# Changing a nanobody against a HindI-like restriction enzyme domain

The target is the bacterial type I restriction enzyme HindI endonuclease subunit-like C-terminal domain-containing protein; the sequence shown may be one domain of it.

Target sequence: MRENLSEEELVIFDILTRPAPALSADERAEVKKVARDLLSRLKTLLVLNWRQKSAARSSLKLAIEDTLDSGLPRAYTPELYGQKCSAIFEHEYESYPEGDAGVYAGAG

Starting nanobody sequence: EVQLVESGGGLVQTGGSLRLSCTASGSLSSIPDLGWYRQVPGTQYELVAGITSGGRTSYEDSVKGRFTISRDNAKNTLYLQMNSLKPEDTGMYYCAGWDRESRRNSWGQGTQVTVSS

Structure prediction before any mutation:
């Protein structure tokens, strides 16, 4: 199993931790797992022209909220959680303007 | 790895209804995001509707108010209720979702929906 974050995963992790609450080593590892899960999960929703597709945009927002709500340590306050959800969405919006070809991997 | 199998497609007249089903070989809990995609040959896949593990839904504007996505985790089944069908809804319909174990989409093989005018 890969222990280090990819460059794309590191960007997500930086968003989640800059700023972060005080985190134990175990909690920091939880946030790394969130970054990995989040990137792979969101890339499955980045259909062509997703920024103009209401289902894709809404699905992305919902997936961000679900992943952060279930995976972030409780040290993240509701206010910080909301800020991170917005920041992640804006990052995806700016970084994947046309979507991601990986969404179609395995499609028949 | 979870396998997804669609059913319920067919030929229907404009204004008619169909209910698509997607059954998983394993627990749907390993696929927190599920969606219905459609494709007309020669075009890109379109996400028509999505649903999270918590039941929150999203819809493409062209189907909003006509289609309803739902999931029954106890039956490992995803549904798409399609009402007021139009010829432009014709296409191959796939269920797909992020498989937590493989960390990529798991796709079904599709079910054909044909709406005659």
């Amino acid at each position: 199993m890969r222990e280090n974050l990819s460059e794309e995963e590191l960007v997500i992790f930086d968003i989640l931790t800059r700023p972060a609450p005080a985190l134990s080593a175990d909690e920091r590892a939880e946030v790394k797992k969130v970054a990995r899960d989040l990137l792979s999960r969101l890339k499955t929703l980045l259909v062509l022209n997703w920024r103009q597709k209401s289902a894709a945009r809404s699905s992305l927002k919902l997936a961000i909220e679900d992943t952060l709500d279930s995976g972030l340590p409780r040290a993240y306050t509701p206010e910080l959680y909301g800020q991170k959800c917005s920041a992640i969405f804006e990052h995806e919006y700016e970084s994947y303007p046309e979507g991601d070809a990986g969404v179609y991997a395995g499609a028949g | 790895e979870v396998q997804l199998v669609e059913s319920g497609g067919g030929l229907v007249q404009t204004g008619g209804s169909l209910r698509l089903s997607c059954t998983a070989s394993g627990s749907l809990s390993s696929i927190p995001d599920l969606g219905w995609y459609r494709q007309v040959p020669g075009t890109q896949y379109e996400l028509v509707a999505g649903i999270t593990s918590g039941g929150r839904t999203s819809y493409e504007d062209s189907v909003k108010g006509r289609f309803t996505i739902s999931r029954d985790n106890a039956k490992n089944t995803l549904y798409l209720q399609m009402n007021s069908l139009k010829p432009e809804d014709t296409g191959m319909y796939y269920c797909a979702g992020w498989d937590r174990e493989s960390r990529r989409n798991s796709w079904g093989q599709g079910t054909q929906v044909t709406v005659s005018s």

Every structure and every binding outcome here is computed, judged from modelled complexes, and none has been measured in a laboratory.

1. What happens with tyrosine in place of Pro32, in the binder's first loop, and serine in place of Asn105, in its third? (Numbering simply runs along each chain.) The pair is predicted to impair binding badly, so the template stays as it was. In the template, Pro32 rests against the target's Arg41 and Asn105 against its Thr44. The variant's modelled placement is too uncertain to show what replaces those contacts, and the two substitutions cannot be judged separately.

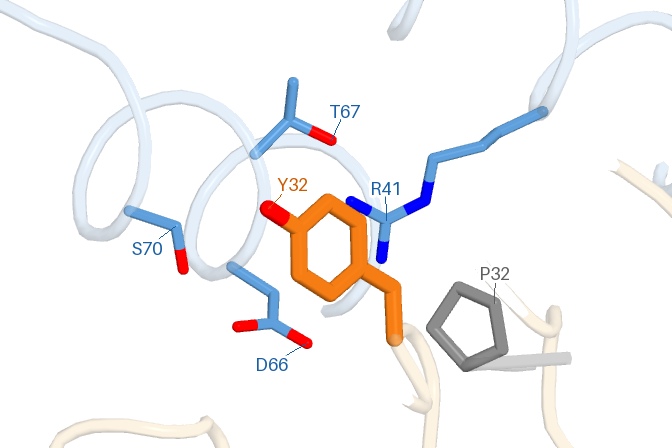
Close-up of tyrosine in place of Pro32, with the old side chain in gray, the new one in orange and the target's Arg41, Asp66, Thr67 and Ser70 in blue. Dashes in these pictures mark polar contacts in a single prediction; a bond that most other predictions lack is treated as absent in the text.

2. How does the template respond to lysine in place of Ser58, in the second loop, together with proline in place of Arg100, in the third? There is a large predicted loss, and neither substitution is kept. Ser58 sits close to the target's Ala55 and Ser58, with hydrogen bonds to the backbone of Ala55 and to Ser59; Arg100 only grazes Asp37. A long, charged lysine may suit that close contact poorly, but the variant's pose is unreliable and proline may share the blame.

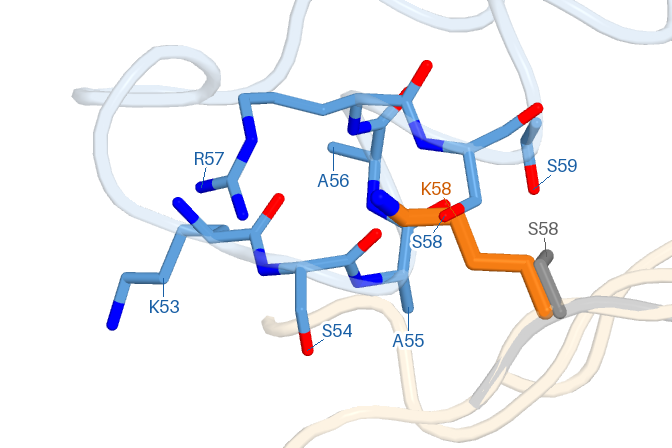
Close-up of lysine in place of Ser58, laid onto the earlier design's pose, with the target's Lys53 to Ser59 drawn.

3. Suppose two neighbors in the second loop change: glutamine in place of Arg56 and proline in place of Thr57. Is the result a better binder? It is expected to be a weaker one, and the template is unchanged. Arg56 lies against the target's Leu62 and forms a salt bridge with Glu65. Glutamine keeps the first contact but, being uncharged, cannot keep the second. Thr57 makes only slight contact with Leu62, and proline makes none that lasts. Arg100 gains a salt bridge with Asp66, which evidently does not compensate.

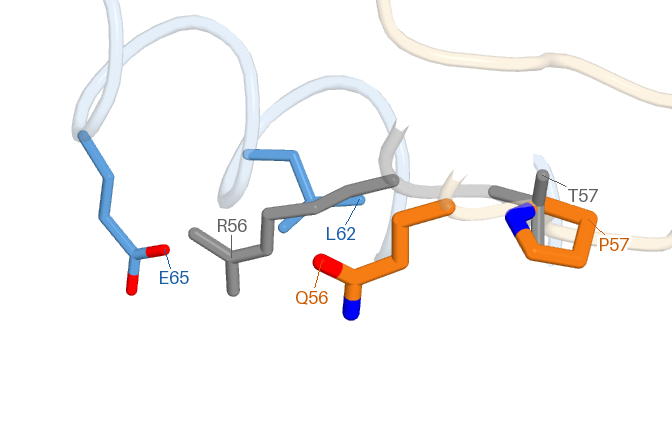
Close-up of glutamine in place of Arg56 and proline in place of Thr57, with the target's Leu62 and Glu65 drawn.

4. Trp98 is a large aromatic residue in the third loop. What does asparagine in its place do, with nothing else altered? Predicted affinity is lower, so tryptophan remains. Trp98 covers the target's Asp37, Ser40, Arg41 and Thr44 and hydrogen-bonds to Ser40, whereas Asn98 reaches only Thr44. The likely cause is this lost coverage, which new contacts from Thr52 and Arg56 to Asp66 do not offset.

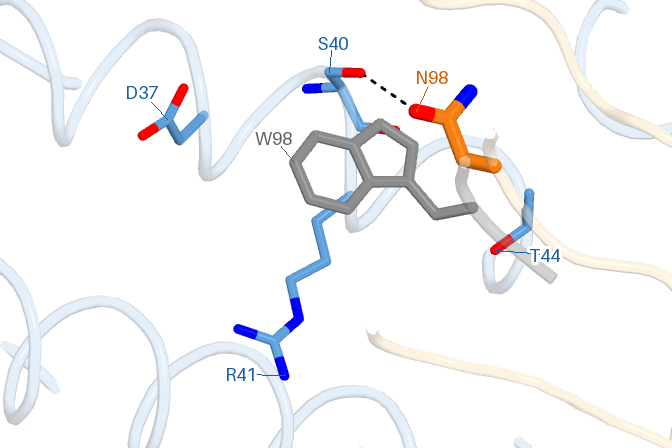
Close-up of asparagine in place of Trp98, with the target's Asp37, Ser40, Arg41 and Thr44 drawn.

5. Would a smaller aromatic do at that position? This variant has tyrosine in place of Trp98 and, further along the same loop, glycine in place of Arg103. It scores below the template in predicted binding and is dropped. Tyr98 touches only Ser40 of the residues tryptophan covered. Arg103 had a salt bridge with the target's Asp37, and glycine, with no side chain to offer, has no steady contact. Either loss could matter; the pair does not say which weighs more.

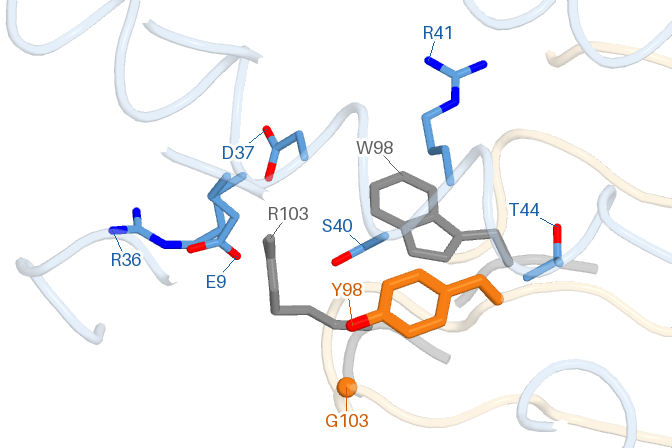
Close-up of tyrosine in place of Trp98 and glycine in place of Arg103, with the target's Glu9, Arg36, Asp37, Ser40, Arg41 and Thr44 drawn.

6. Can one positive charge stand in for another? Here lysine takes the place of Arg103, while glutamine takes the place of Ser53 in the second loop. A much weaker binder is expected, and the template holds. Despite its charge, Lys103 has no steady contact where arginine paired with the target's Asp37. Gln53 merely brushes Arg41, much as Ser53 merely brushed Asp66. Trp98 also loses its hydrogen bond to Ser40. Charge alone, it seems, does not guarantee the pairing, though the two substitutions came together.

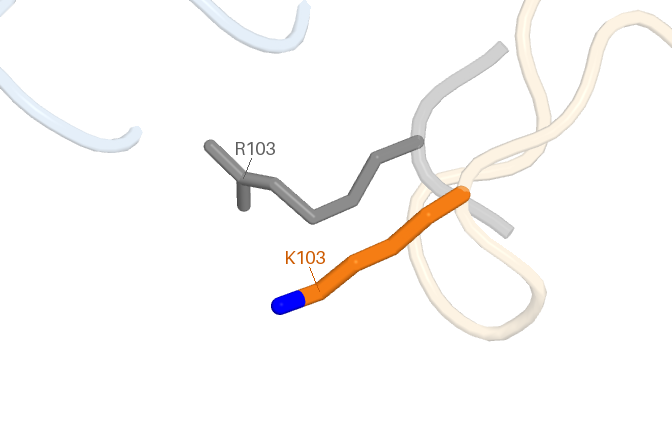
Close-up of lysine in place of Arg103, with the old binder laid onto the new pose and no target residue near enough to be drawn.

7. Next come two second-loop substitutions: isoleucine in place of Thr52 and alanine in place of Ser58. Where do they leave the design? The pair is predicted to improve binding, and both residues enter the template. Ile52 keeps threonine's contact with the target's Leu62 and adds one with Asp66. Ala58 gives up serine's hydrogen bonds and rests on the target's Ser58. Isoleucine's greater nonpolar surface may suit Leu62, but the gain cannot be assigned to either substitution.

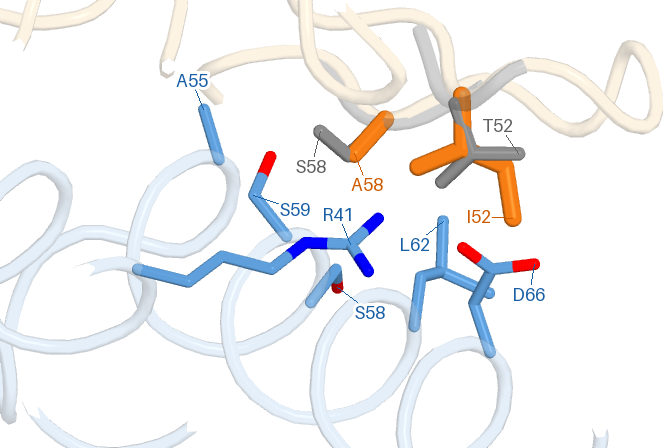
Close-up of isoleucine in place of Thr52 and alanine in place of Ser58, with the target's Arg41, Ala55, Ser58, Ser59, Leu62 and Asp66 drawn.

8. With Ile52 now in the template, what about tyrosine in its place, joined by asparagine in place of Arg56? Predicted affinity is far lower, and both are discarded. Tyr52 still meets the target's Leu62 and adds contact and a hydrogen bond with Ser59. Asn56, shorter and uncharged, loses both Leu62 and the salt bridge with Glu65. That loss is a plausible cause, but tyrosine's own effect remains unknown.

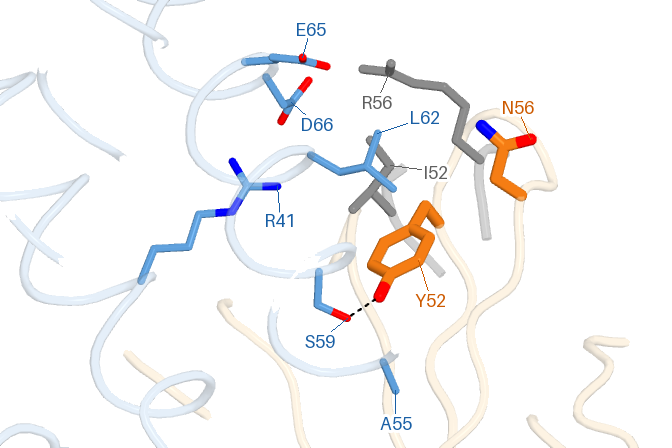
Close-up of tyrosine in place of Ile52 and asparagine in place of Arg56, with the target's Arg41, Ala55, Ser59, Leu62, Glu65 and Asp66 drawn.

9. Phenylalanine in place of Tyr59, at the end of the second loop, removes a single hydroxyl group. Does so small a change register? It does, as a large predicted loss, and Tyr59 stays. The residue's backbone hydrogen bond to the target's Ser54 is present before and after, so the direct contact does not explain the result. Nearby, the side chain of Glu60 loses its hydrogen bonds to the backbone of Ser54 and Ala55, which may be part of the answer.

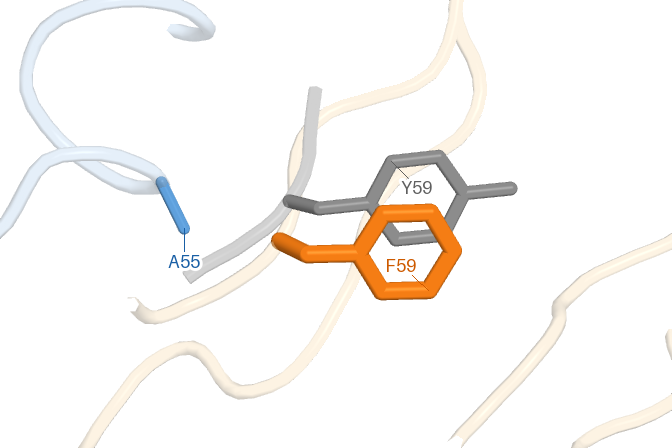
Close-up of phenylalanine in place of Tyr59, with the target's Ala55 drawn.

10. Can position 58 take something large? This variant carries tyrosine in place of Ala58 and histidine in place of Asn105. It scores far below the template in predicted binding, and neither substitution is adopted. Ala58 lies on the target's Ser58 and Asn105 on its Thr44, but the new pose is too doubtful to trace either contact. Tyrosine's bulk may be hard to fit where alanine sits, though histidine could also contribute.

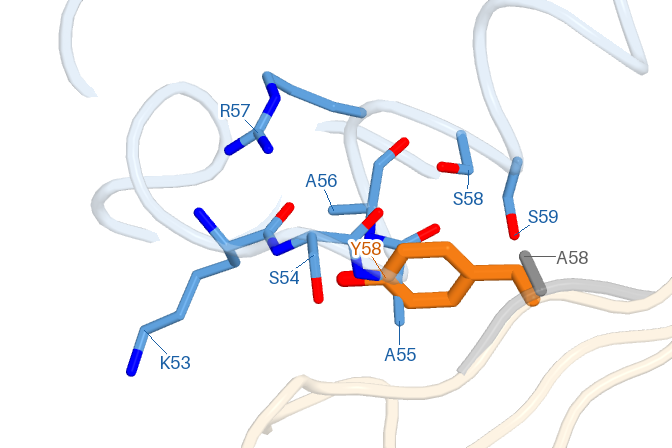
Close-up of tyrosine in place of Ala58, laid onto the earlier design's pose, with the target's Lys53 to Ser59 drawn.

11. What follows from alanine in place of Gly50, at the start of the second loop, and tyrosine in place of Thr57, near its end? The variant is expected to be a weaker binder, so the template carries on unchanged. Ala50 makes the same faint contact with the target's Ser59 as glycine, and Tyr57 finds no lasting partner. Elsewhere, Trp98 loses Thr44 and Trp107 loses Gly106. These indirect losses may matter more than anything at the changed positions.

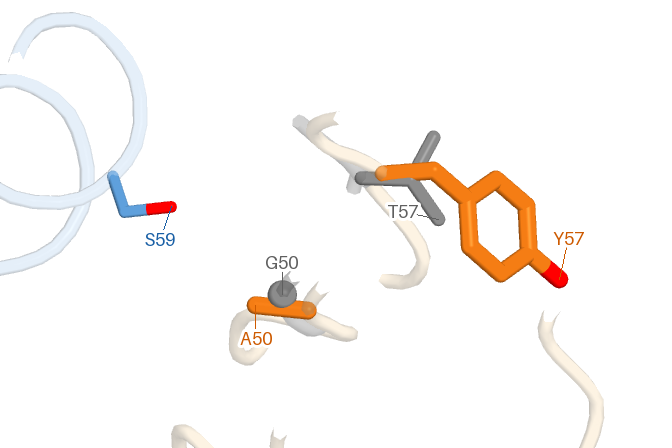
Close-up of alanine in place of Gly50 and tyrosine in place of Thr57, with the target's Ser59 drawn.

12. The third loop now receives threonine in place of Ser102 and methionine in place of Asn105. Is that a gain or a loss? It is a predicted gain, and both residues join the template. Position 102 has no steady target contact with either side chain, and position 105 lies against the target's Thr44 with either one. The listed contacts therefore do not explain the improvement, nor can the pair be separated.

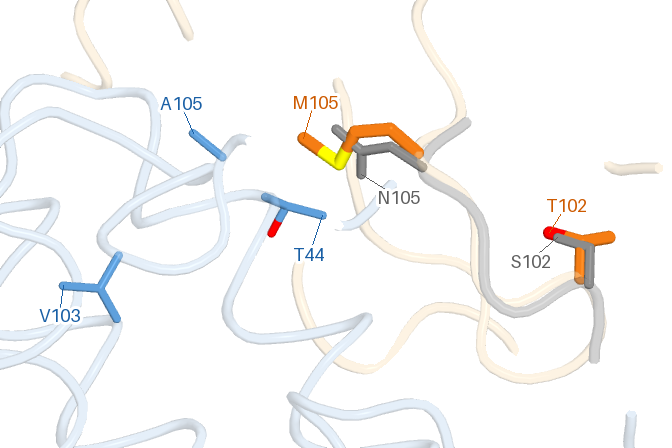
Close-up of threonine in place of Ser102 and methionine in place of Asn105, with the target's Thr44, Val103 and Ala105 drawn.

13. Asparagine in place of Trp98 returns, now in a template with Ile52, Ala58, Thr102 and Met105. Does the earlier answer hold? It reverses: this variant scores above the template in predicted binding, and Asn98 is carried forward. Tryptophan's broad contact is again lost, but this time Asn98 both touches the target's Thr44 and hydrogen-bonds to it. Asp33 also reaches Leu45, and Arg103 no longer lies near Lys33, a residue of like charge. The new hydrogen bond, absent in the first attempt, may help explain the reversal.

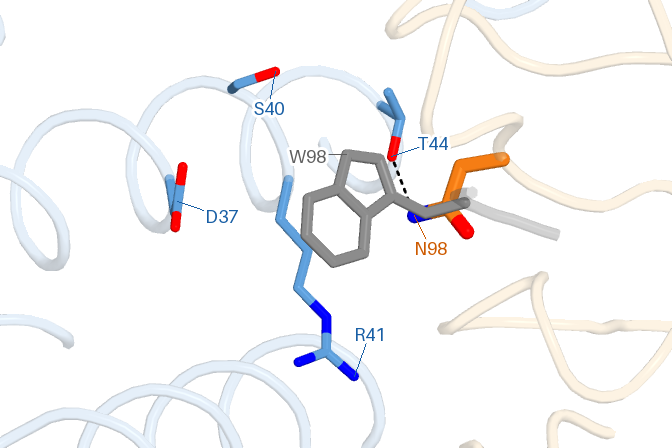
Close-up of asparagine in place of Trp98, with the target's Asp37, Ser40, Arg41 and Thr44 drawn.

14. What if position 98 becomes aromatic again, with tyrosine in place of Asn98, while asparagine replaces Met105? Binding is predicted to be impaired severely, and the template keeps Asn98 and Met105. Tyr98 touches the target's Ser40, Arg41 and Thr44, and the side chain of Asn105 gains a hydrogen bond to the backbone of Val103. What disappears is Asn98's hydrogen bond to Thr44 and Asp33's contact with Leu45. More contact at the changed positions does not bring a better prediction here.

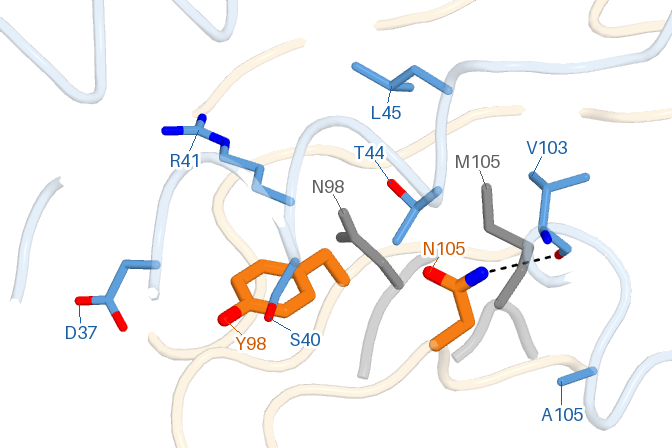
Close-up of tyrosine in place of Asn98 and asparagine in place of Met105, with the target's Asp37, Ser40, Arg41, Thr44, Leu45, Val103 and Ala105 drawn.

15. Consider a single reversal of charge in the third loop: glutamate in place of Arg103. How does it fare? A far weaker binder is expected, and arginine is retained. Arg103 forms a salt bridge with the target's Asp37 and lies against Ser40. The variant's pose cannot be trusted in detail, but a negative side chain would be expected to repel Asp37 rather than pair with it.

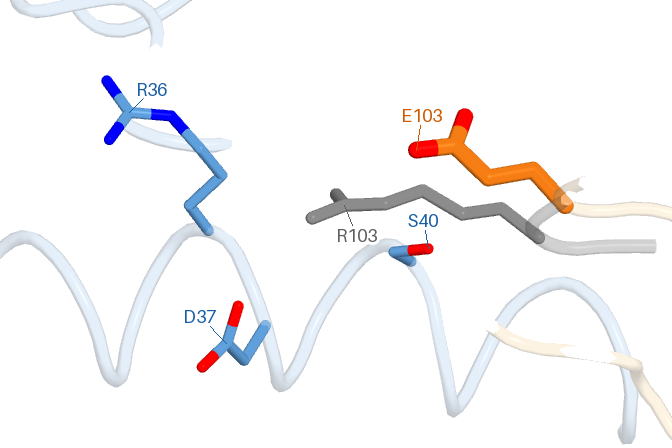
Close-up of glutamate in place of Arg103, laid onto the earlier design's pose, with the target's Arg36, Asp37 and Ser40 drawn.

16. In the first loop, glycine in place of Asp33 takes away a whole charged side chain. What does that cost or gain? The cost is large: predicted affinity falls far below the template's, and Asp33 stays. Its salt bridge with the target's Arg41 and its contact with Leu45 give way to a light brush against Arg41 and Thr44. The whole pose shifts, and Ile52 loses Leu62 and Asp66. Losing the charge pair is the likeliest cause, since nothing else was changed.

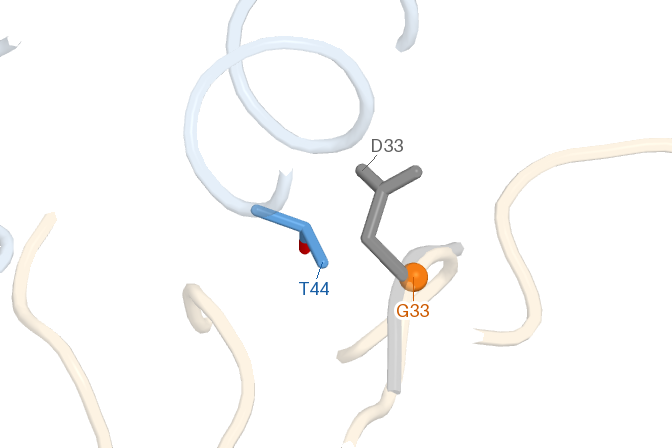
Close-up of glycine in place of Asp33, with the old binder laid onto the new pose and the target's Thr44 drawn.

17. Now valine stands in place of Pro32 and serine in place of Asn98, a change in the first loop and one in the third. Do they help? They bring a large predicted loss, and the template is untouched. Pro32 has only a slight contact with the target's Arg41, while Asn98 touches and hydrogen-bonds to Thr44. Serine, though polar, is shorter and may not reach as well, but the uncertain pose leaves this open, as it does valine's part.

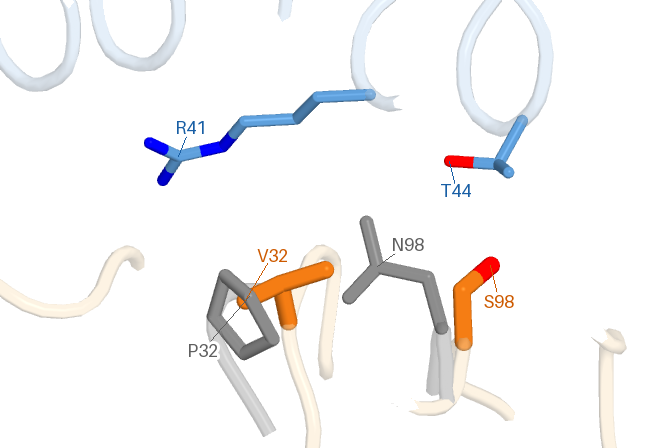
Close-up of valine in place of Pro32 and serine in place of Asn98, laid onto the earlier design's pose, with the target's Arg41 and Thr44 drawn.

18. How well does the second loop accept leucine in place of Gly50 and aspartate in place of Ala58? Very poorly, by prediction: binding is much weaker, and both are rejected. Gly50 barely meets the target's Ser59, and Ala58 rests on its Ser58. No dependable pose shows where the new side chains go. Both are larger than those they replace, and aspartate adds a charge, so crowding is a reasonable suspicion, without saying which one causes it.

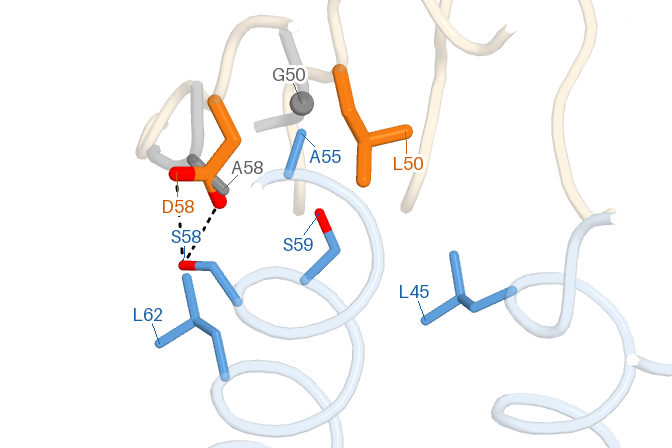
Close-up of leucine in place of Gly50 and aspartate in place of Ala58, with the target's Leu45, Ala55, Ser58, Ser59 and Leu62 drawn.

19. Finally, tyrosine takes the place of Arg56 and threonine that of Arg103, so two arginines leave at once. Is the design better for it? Predicted affinity is much lower, and both arginines remain. Tyr56 still lies on the target's Leu62 but has no salt bridge with Glu65; Thr103 only skims Ser40 and Thr44, without the one to Asp37. New hydrogen bonds, from Tyr45's backbone to Tyr104 and from Ser53 to Asp66, do not make up for it. The loss of two charge pairs is the probable reason.

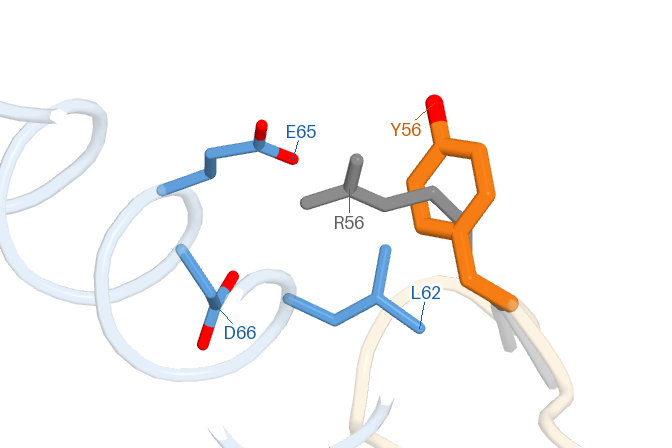
Close-up of tyrosine in place of Arg56, with the target's Leu62, Glu65 and Asp66 drawn.

The best design overall is therefore the template left by the thirteenth variant, with Ile52, Ala58, Asn98, Thr102 and Met105. It is predicted to bind far better than the starting nanobody.

Final nanobody sequence: EVQLVESGGGLVQTGGSLRLSCTASGSLSSIPDLGWYRQVPGTQYELVAGIISGGRTAYEDSVKGRFTISRDNAKNTLYLQMNSLKPEDTGMYYCAGNDRETRRMSWGQGTQVTVSS

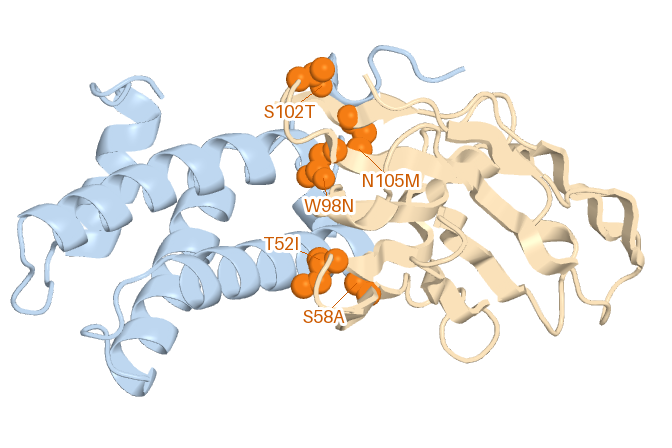
The whole final complex, with the target in pale blue, the binder in pale orange and the side chains that differ from the start as orange spheres.

What, then, does this target want from a binder? The predictions favor charges matched to its own. Asp33 faces the target's Arg41 and Arg103 faces its Asp37; single substitutions support keeping both, and no replacement tried for Arg103, lysine included, does well. Arg56, which pairs with Glu65 beside Leu62, looks similar, although it was only ever changed along with another residue.

Between these charges, the predictions favor a small, uncharged residue at position 58: alanine belongs to an improving pair, while lysine, tyrosine and aspartate all appear in variants that lose heavily. Nonpolar isoleucine at 52, near Leu62, and methionine at 105, near Thr44, also arrived in improving pairs, so their individual worth is unproven. Tyr59 is best left alone, even though its contacts do not show why.

Position 98 teaches caution. Asparagine is predicted to hurt in the starting design and to help in the later one, where it hydrogen-bonds to Thr44, so a substitution is worth retrying once its surroundings change. Glu60 and Asp61, which hydrogen-bond around Ser54, and Tyr45 and Trp107, which lie near Tyr104 and Ala107, also carry part of the final interface, but none was itself changed. The predictions advise against removing or reversing the paired charges, against bulk or charge at 58, and against assuming that more contacts mean a better binder.